Side-chain changes in a minibinder against an alphaproteobacterial transcriptional regulator

The target is a transcriptional regulator protein from Alphaproteobacteria.

Target sequence: MDKRSPVRPDSPARPDIEDKTQAERAYRLMREDIVTGALPPDLKLKIEMLRDRYQIGAGPLREALARLSGEYLVQMQGQRGFVVAPMSATDAREIGHLRKIFEADALAQSIPAGDVAWEERVITTYHRLERLELADRQGVEQMSEWERLNHDFHEALVSACASTWLLRMRAMMFRHHERYRRLSRAKTVMTRDIHLEHRALLDAALDRNVDRAAEVIRRHIEHTTNAVVVALARDPDARLWEQATGTD

Starting binder sequence: MEEEFDEFWDPEEGRINFEGPYDRILAGFREEKEEPGEDISEEELREIARLYYRYYLRRRRAAEEAAEE

Co-folded model of the target and the binder:
Amino acid sequence: MDKRSPVRPDSPARPDIEDKTQAERAYRLMREDIVTGALPPDLKLKIEMLRDRYQIGAGPLREALARLSGEYLVQMQGQRGFVVAPMSATDAREIGHLRKIFEADALAQSIPAGDVAWEERVITTYHRLERLELADRQGVEQMSEWERLNHDFHEALVSACASTWLLRMRAMMFRHHERYRRLSRAKTVMTRDIHLEHRALLDAALDRNVDRAAEVIRRHIEHTTNAVVVALARDPDARLWEQATGTD
Amino acid sequence: MEEEFDEFWDPEEGRINFEGPYDRILAGFREEKEEPGEDISEEELREIARLYYRYYLRRRRAAEEAAEE
């Protein structure tokens, strides 16, 4: 029977629309929990536990896990179990290195192509980030909001880039780097130096100065990477340090 | 902060010249409000428009300098 109800469990346009909506919802919820550390590194992800946690069926959950595996946020381990991706200082440095490459190139394509609407998105997202950075004191809620506003600003900067593959790769590196920032609790990400780098990015972007933007973004990512690596070495969070004490 | 608007202040009218590019910029941001669910305040719109207007002035100055060469 073909159903036609919009936004419904078995819509007549597509009986599988509700499954796709639930799979998209599962993906977003799991991704956020992995990135924030609510699902910590190395956690085994059992379907029954995920059903309890999200109130979503097993089919959509398996689809979401497959997507997360394609983004390297989860990985198969041994006998067909998914685990949340591990973390290490070595991996953080590699993520930072690749992020510099992809972000600088995405900016180089975006800045010359940006129109007035792009400029408005860039400056609006910058302003919201600036308000938080200038008014802020340390807190978990402020850090989560900073990560959201930081993501929005950097997304806006590259949003005029036409290369779908570059944007996918860049977004993956950005998300992994965000995960490291959140889990390491690196406090230097909300510093005066980082804020000034955001302002320099805004200036370079709106002045259409590609070379300056690339210089600033590479330095910005390098500073963030160094802060993450230092924080991982000093973080009292036992789950993150178990691999470091075994190797370093 | 006030230096960016001094060239457009009209002392006889006691206000900024509303025929200028600032009014178009501000109107554009009012139409480009954020996604539904979070309204942007008039104060925030004006702050964003002022920040963007600085880049408009920088571009105008750069264009004038290029034309003189």
């Amino acid at each position: 029977m073909d159903k036609r109800s919009p936004v419904r469990p078995d819509s007549p346009a597509r009986p599988d629309i509700e499954d796709k909506t639930q799979a998209e919802r599962a993906y977003r919820l799991m991704r956020e929990d992995i990135v924030t550390g609510a699902l910590p590194p190395d956690l085994k992800l059992k379907i029954e536990m995920l059903r309890d946690r999200y109130q979503i069926g097993a089919g959509p959950l398996r689809e979401a896990l497959a997507r997360l595996s394609g983004e390297y946020l989860v990985q198969m381990q041994g006998q067909r179990g998914f685990v949340v991706a591990p973390m290490s200082a070595t991996d953080a440095r590699e993520i930072g290195h690749l992020r510099k490459i992809f972000e600088a190139d995405a900016l180089a394509q975006s800045i010359p192509a940006g129109d007035v609407a792009w400029e408005e998105r860039v400056i609006t997202t910058y302003h919201r980030l600036e308000r938080l950075e200038l008014a802020d004191r340390q807190g978990v809620e402020q850090m989560s909001e900073w990560e959201r506003l930081n993501h929005d600003f950097h997304e806006a900067l590259v949003s005029a880039c036409a290369s779908t593959w570059l944007l996918r790769m860049r977004a993956m590196m950005f998300r992994h780097h965000e995960r490291y920032r959140r889990l390491s609790r690196a406090k230097t990400v909300m510093t005066r130096d980082i804020h000034l780098e955001h302002r320099a990015l805004l200036d370079a972007a709106l002045d259409r100065n590609v070379d300056r933007a690339a210089e600033v973004i590479r330095r910005h990512i390098e500073h963030t990477t160094n802060a993450v690596v230092v924080a991982l070495a000093r973080d009292p969070d036992a789950r993150l340090w178990e691999q470091a004490t075994g190797t370093d | 902060m006030e230096e960016e608007f001094d060239e457009f202040w009209d002392p006889e009218e006691g206000r900024i010249n509303f025929e200028g590019p600032y009014d178009r910029i501000l109107a554009g941001f009012r139409e480009e409000k954020e996604e539904p669910g979070e309204d942007i305040s008039e104060e925030e719109l004006r702050e964003i428009a002022r920040l963007y207007y600085r880049y408009y002035l920088r571009r105008r100055r750069a264009a004038e300098e290029a034309a003189e060469e």

All structures and binding effects described here come from computational prediction, not from laboratory measurement.

1. Incorporating E32Q/E34V/Y55S into the starting binder is predicted to reduce affinity sharply. The binder's Y55, on helix 3, lies against target I123, L202, D203 and L206 and hydrogen-bonds to D203. Serine keeps a hydroxyl but has neither the reach nor the ring to cover that largely hydrophobic patch. This seems a likelier cause than the helix 2 changes, since binder E32 sits near the like-charged target E120 and binder E34 makes no lasting contact. The mutant has no reliable bound structure to check, and the starting design remains the running best.

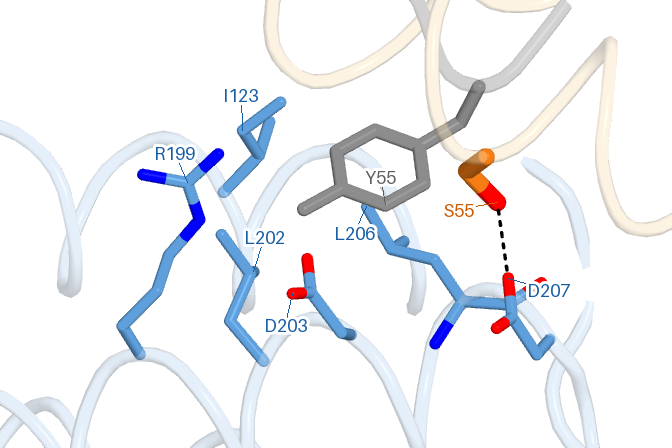
Binder change Y55S, with the old side chain in gray, the new one in orange, and target I123, R199, L202, D203, L206 and D207 in blue. In every panel, a dashed line is a polar contact in that particular model; only those that persist from model to model count as bonds in the text.

2. Predicted binding by the F29K/R58Q mutant trails far behind that of the running best. The binder's F29 rests on target E120 and I123, while its R58 forms salt bridges with target D203 and D207. Lysine puts a charge where a ring covered nonpolar surface, and glutamine removes the charge that matched the two aspartates. Either could explain why the mutant cannot be placed on the target with confidence.

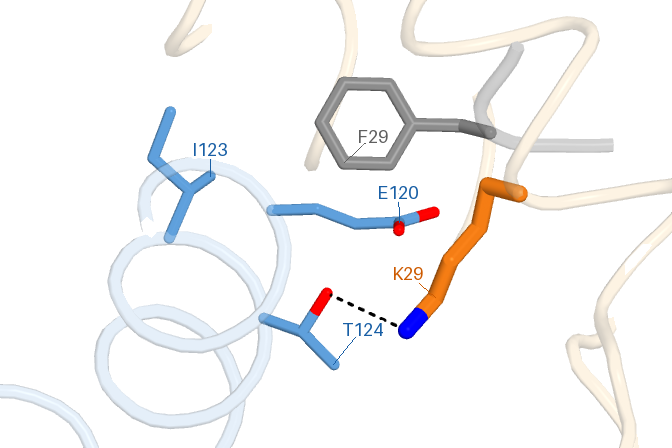
Binder change F29K beside target E120, I123 and T124.

3. In terms of modelled binding, E32R/L51A/R58F is a long step backward. Arginine at binder position 32 could in principle pair with target E120, but no dependable complex emerges. Alanine removes most of the binder's L51 side chain, which touches target I123 and Y126, and phenylalanine cannot replace the salt bridges of binder R58. Those losses plausibly outweigh any benefit from the charge reversal.

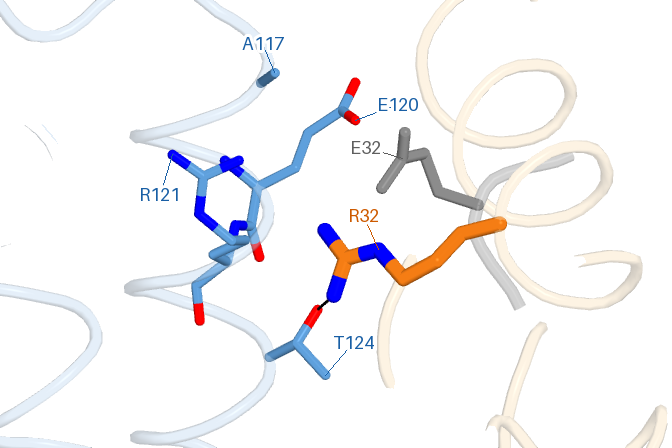
Binder change E32R with target A117, E120, R121 and T124.

4. Computed binding with Y22F/E32N/I40L holds about level. Binder position 22 stays clear of the target with either ring, and loop position 40 only grazes it, at target R128 before and at T124 and R128 after. Asparagine at binder position 32 removes the negative charge near target E120 but finds no partner. Meanwhile, binder E44 loses its contacts with target H127 and R128. Small effects may be cancelling, and the changes are not kept.

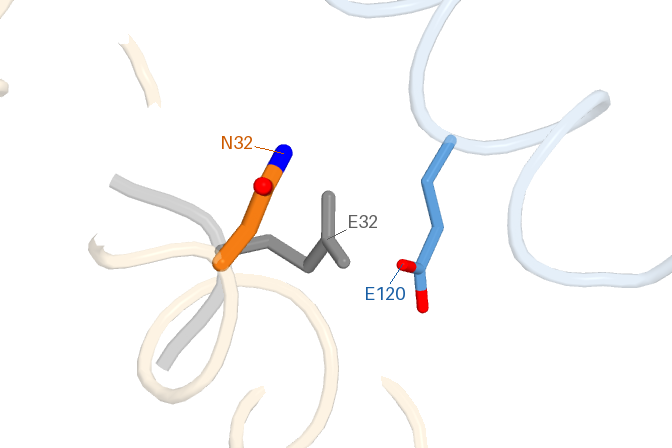
Binder change E32N next to target E120.

5. G28S/F29R/R58Y, applied to the starting design, is expected to yield a much looser binder. The binder's G28 only brushes target E120, so it has little direct contact to lose. More suspect are the charged arginine replacing the ring on target I123 and the neutral tyrosine replacing the partner of target D203 and D207. With the bound arrangement uncertain, the three effects cannot be separated.

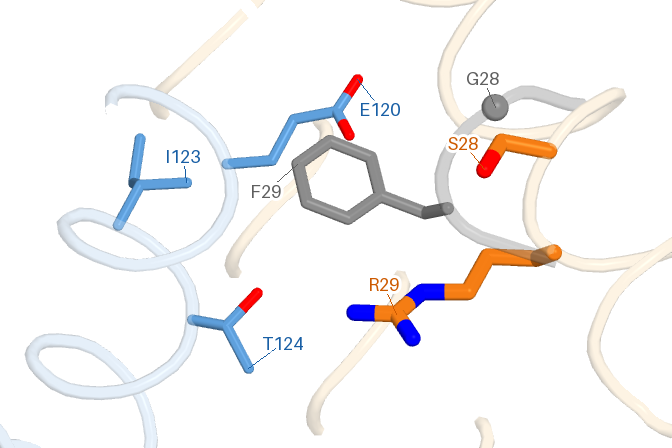
Binder changes F29R and G28S, overlaid on the earlier design's pose, with target E120, I123 and T124.

6. Incorporating P36L/R54I is predicted to boost affinity. The binder's R54 sits close to target R199, and isoleucine removes that pairing of positive charges without adding a contact, although binder R58 now lies near R199 instead. Neither proline nor leucine at binder position 36 touches the target consistently, but leucine generally suits a helix better. Less repulsion or a steadier helix 2 could account for the gain, though the contacts do not settle it. Both changes enter the running best.

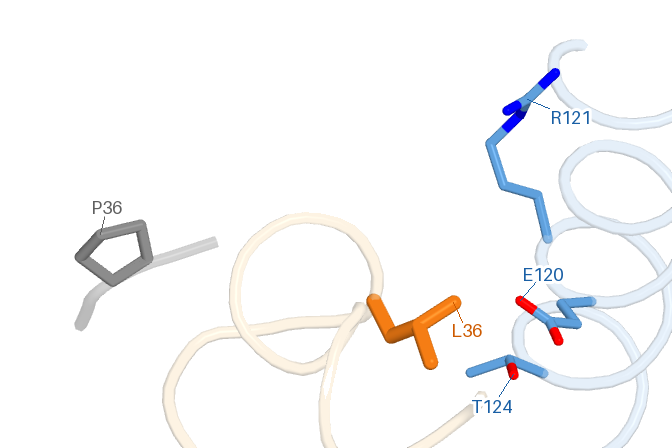
Binder change P36L, with the earlier binder overlaid on the mutant's pose, near target E120, R121 and T124.

7. Modelled binding by the F29N/G37E/R58Y mutant falls far short of the running best, and no trustworthy pose is found. Asparagine is probably too small and polar to stand in for binder F29 against target E120 and I123. In this running best, binder R58 shows only its unfavorable proximity to target R199, yet removing its charge does not rescue the combination. Binder G37 has no regular target contact, though replacing a glycine could constrain its loop.

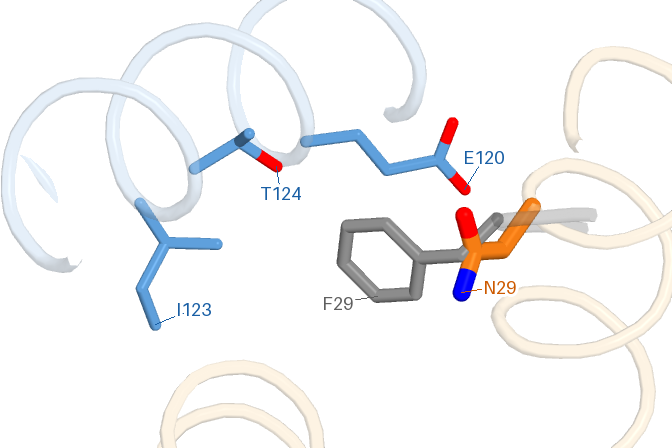
Binder change F29N, overlaid on the earlier design's pose, with target E120, I123 and T124.

8. For predicted binding, E44W/I48E/Y52R is a major setback. All three positions lie on the contact face of binder helix 3. E44 meets target H127 and pairs with R128 and R131, I48 covers target T124 and H127, and Y52 lies on target E119 and I123 while hydrogen-bonding to E119. The mutant puts charges at two packing positions and a bulky ring in place of an acid. That probably disrupts the whole face, and no credible complex results.

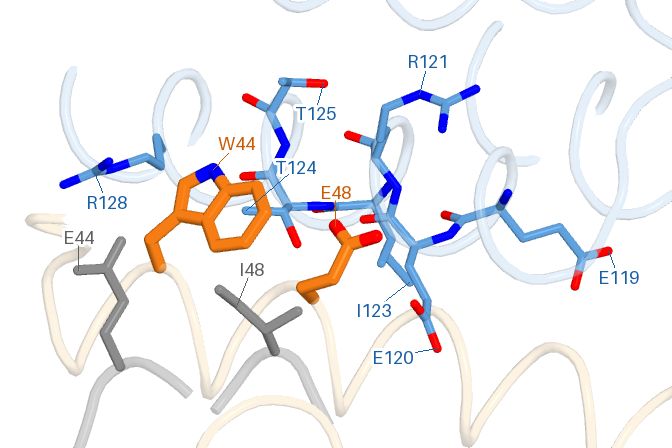
Binder changes E44W and I48E, overlaid on the earlier design's pose, with target residues including I123, T124 and R128.

9. Computed binding with F29Y/L36F/E47R worsens greatly. The binder's E47 leans on target H127 and hydrogen-bonds to it, an arrangement that a longer, positive arginine may not reproduce. Tyrosine adds a hydroxyl to the binder ring resting on target E120 and I123, while binder L36 has no stable contact to give up. The mutant's placement is too uncertain to show which change matters most.

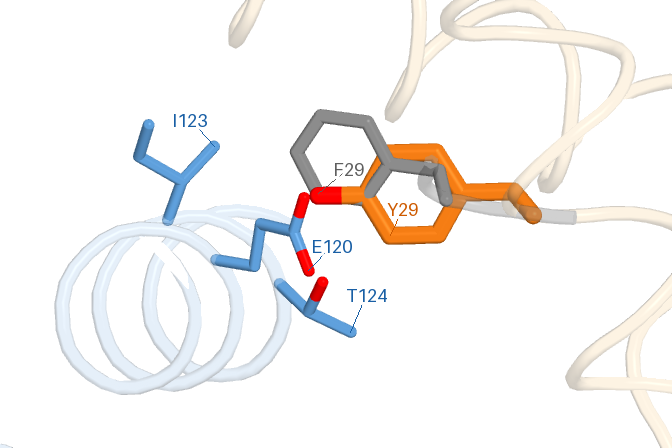
Binder change F29Y near target E120, I123 and T124.

10. R59N, applied alone, yields a looser binder in the prediction. The binder's R59 forms a salt bridge with target E119 and a hydrogen bond to the backbone of target L206, at the price of sitting near target R208. Asparagine keeps the backbone bond and escapes the like charge, but loses the salt bridge. The pairing with E119 therefore appears to be worth more than the repulsion costs, and R59 stays.

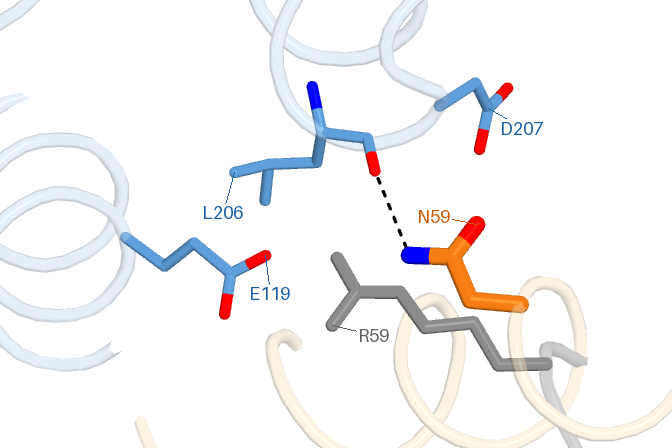
Binder change R59N with target E119, L206 and D207.

11. Incorporating E44M is expected to leave affinity about where it is. Methionine gives up the binder's salt bridges from this position to target R128 and R131, but still touches target H127 and also lies along R131. Binder E38 now pairs with target R128, and binder E47 with target R131. Neighboring acids thus seem able to cover for the missing charge. The change is not carried forward.

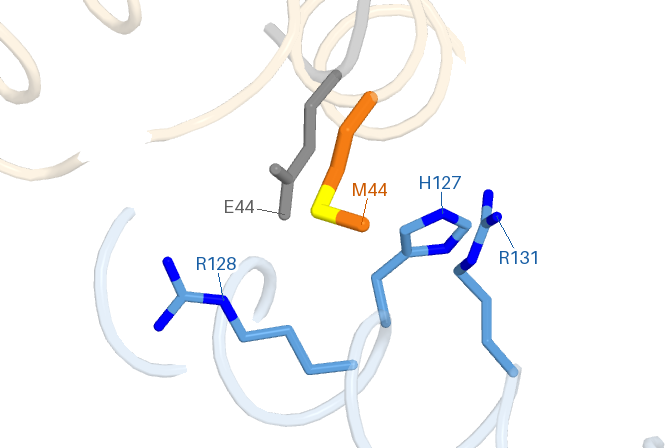
Binder change E44M with target H127, R128 and R131.

12. Predicted binding by the I48M mutant surpasses that of the running best. Isoleucine at this binder position contacts target T124 and H127, and methionine keeps both while also reaching target I123. Its longer, unbranched side chain probably follows the surface of the target helix more closely. Binder E32 also settles against target E120 and gains hydrogen bonds to target T124 and the R121 backbone, while binder E44 loses its salt bridge to target R128. I48M joins P36L/R54I in the running best.

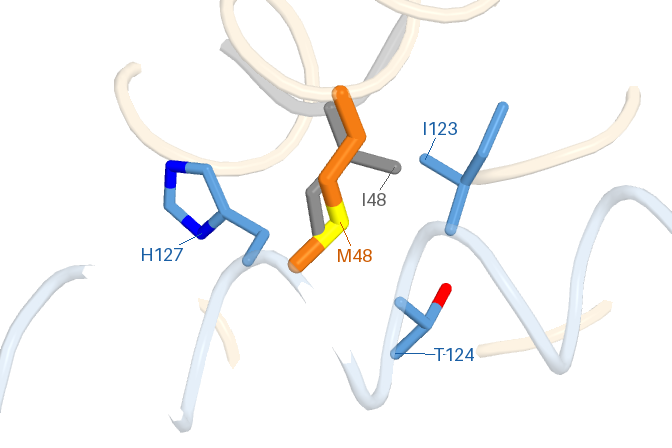
Binder change I48M with target I123, T124 and H127.

13. In terms of computed binding, F29H/R58E is a large step back. Binder R58 pairs with target D203 and D207 in the running best, so glutamate would face two other acids, whatever attraction target R199 might offer. Histidine keeps a ring at binder position 29, but a smaller, more polar one that may cover target I123 poorly. Both explanations are tentative, as the mutant adopts no well-defined binding mode.

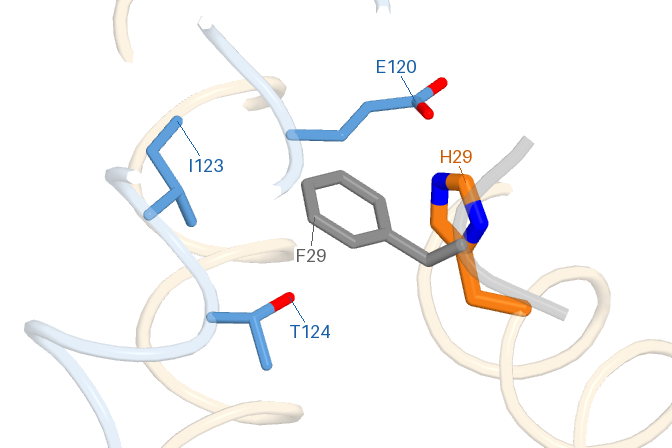
Binder change F29H, overlaid on the earlier design's pose, with target E120, I123 and T124.

14. Modelled binding with E38G/M48L holds roughly steady. Leucine reaches target I123, T124 and H127 just as methionine does, which suggests that either can fill this site. Glycine removes the binder loop's salt bridges to target R121 and R128, and binder E32 loses its hydrogen bonds. In possible compensation, binder L36 meets target T124, and binder E44 regains its salt bridge to target R128 as it stops packing against R131. The running best keeps E38 and M48.

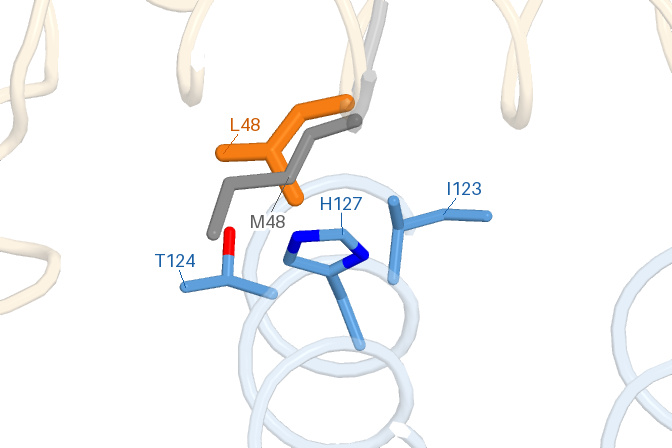
Binder change M48L with target I123, T124 and H127.

15. F29Y, applied by itself, is predicted to yield a far looser binder. The tyrosine still touches target E120 and even hydrogen-bonds to its backbone, but it no longer covers target I123. Binder E32 also loses its packing against target E120 and its hydrogen bonds to R121 and T124. New contacts from binder E44 to target R128 and from binder Y52 to target E120 do not make up the difference. Accommodating the hydroxyl apparently draws the ring away from a more valuable hydrophobic contact.

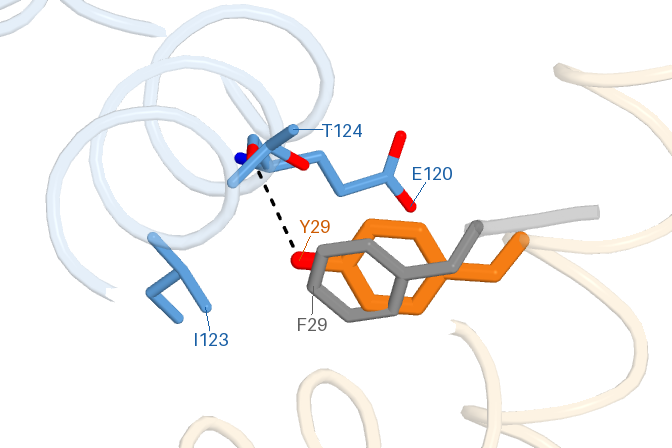
Binder change F29Y with target E120, I123 and T124.

16. Incorporating M1L/E47K is expected to reduce affinity severely. Binder position 1 has no consistent target contact with either side chain, so suspicion falls on position 47. There, glutamate packs against and hydrogen-bonds to target H127, whereas lysine engages nothing. A positive charge may also be unwelcome beside a target stretch carrying R128 and R131. Elsewhere, binder E32 loses its bond to the target R121 backbone, and binder Y55 gains contact with target D207.

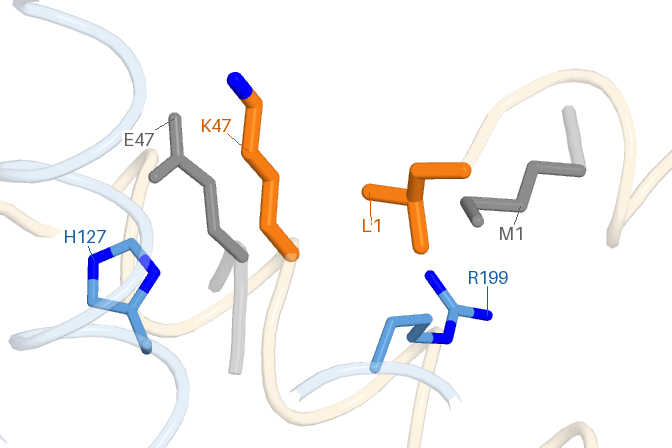
Binder changes E47K and M1L, with target H127 and R199.

17. Predicted binding by the E32H/E44D/L51I mutant exceeds that of the running best. Binder H32 gives up glutamate's contacts with target R121 and T124, but hydrogen-bonds to target E120 where two acids previously sat together. The shorter binder D44 keeps the salt bridge to target R131 and both touches and hydrogen-bonds to target H127, as binder E47 loses its own bond there. Binder I51 retains target I123 but lets go of Y126 and L202. In addition, binder L36 closes onto target E120 and T124, and binder E38 trades its salt bridges for a hydrogen bond from its backbone to target R128. No single change can take the credit, and all three are carried forward.

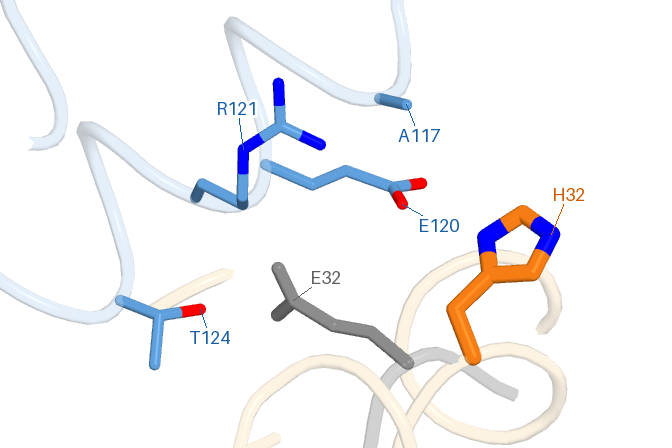
Binder change E32H with target A117, E120, R121 and T124.

18. In terms of modelled binding, F29Y/I51L is a steep drop from the running best. Leucine at binder position 51 recovers target Y126 and L202, but binder Y29 again bonds to the target E120 backbone and leaves I123. Along helix 2, binder H32 and L36 lose their packing against target E120, and L36 also loses target R121. The resemblance to mutant 15 points to the tyrosine as the main cause. Neither change is kept.

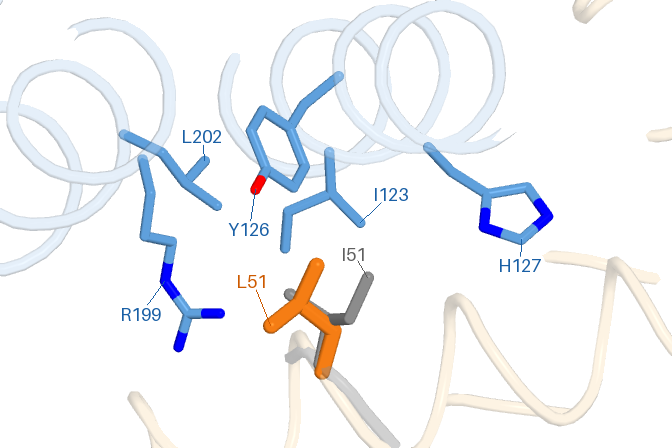
Binder change I51L with target I123, Y126, H127, R199 and L202.

The best design overall is mutant 17, which carries E32H/P36L/E44D/I48M/L51I/R54I relative to the start. It is predicted to bind far better than the starting design, with a confidently modelled interface.

Final binder sequence: MEEEFDEFWDPEEGRINFEGPYDRILAGFREHKEELGEDISEEDLREMARIYYIYYLRRRRAAEEAAEE

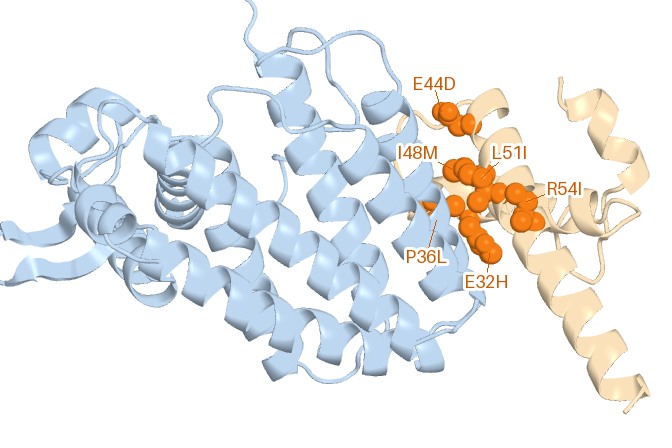
The whole final complex, with the target in pale blue, the binder in pale orange, and side chains that differ from the start as orange spheres.

The predictions favor a binder that covers target I123 and its surroundings with hydrophobic side chains. That means phenylalanine at binder position 29, methionine or probably leucine at 48, isoleucine or leucine at 51, and a tyrosine at 52 that also bonds to target E119. Binder Y55 extends this surface over target L202 and L206 and bonds to D203.

Around that center, they favor matched polar groups: arginine at binder position 59 for target E119, arginine at 58 for target D207, and glutamate at 47 beside target H127. Binder position 44 is more forgiving, accepting either acid or methionine. Histidine at binder position 32, leucine at 36 and isoleucine at 54 all belong to improved combinations. Only positions 29, 44, 48 and 59 are changed singly, so the other preferences are less certain.

The clearest thing to avoid is added polarity at binder position 29, where even one hydroxyl greatly weakens predicted binding. The predictions also disfavor losing the charge at binder position 59. On the evidence of combined changes, they argue against replacing binder R58, putting a positive residue at 47, charging 48 or 52, and cutting 51 or 55 down to a small side chain.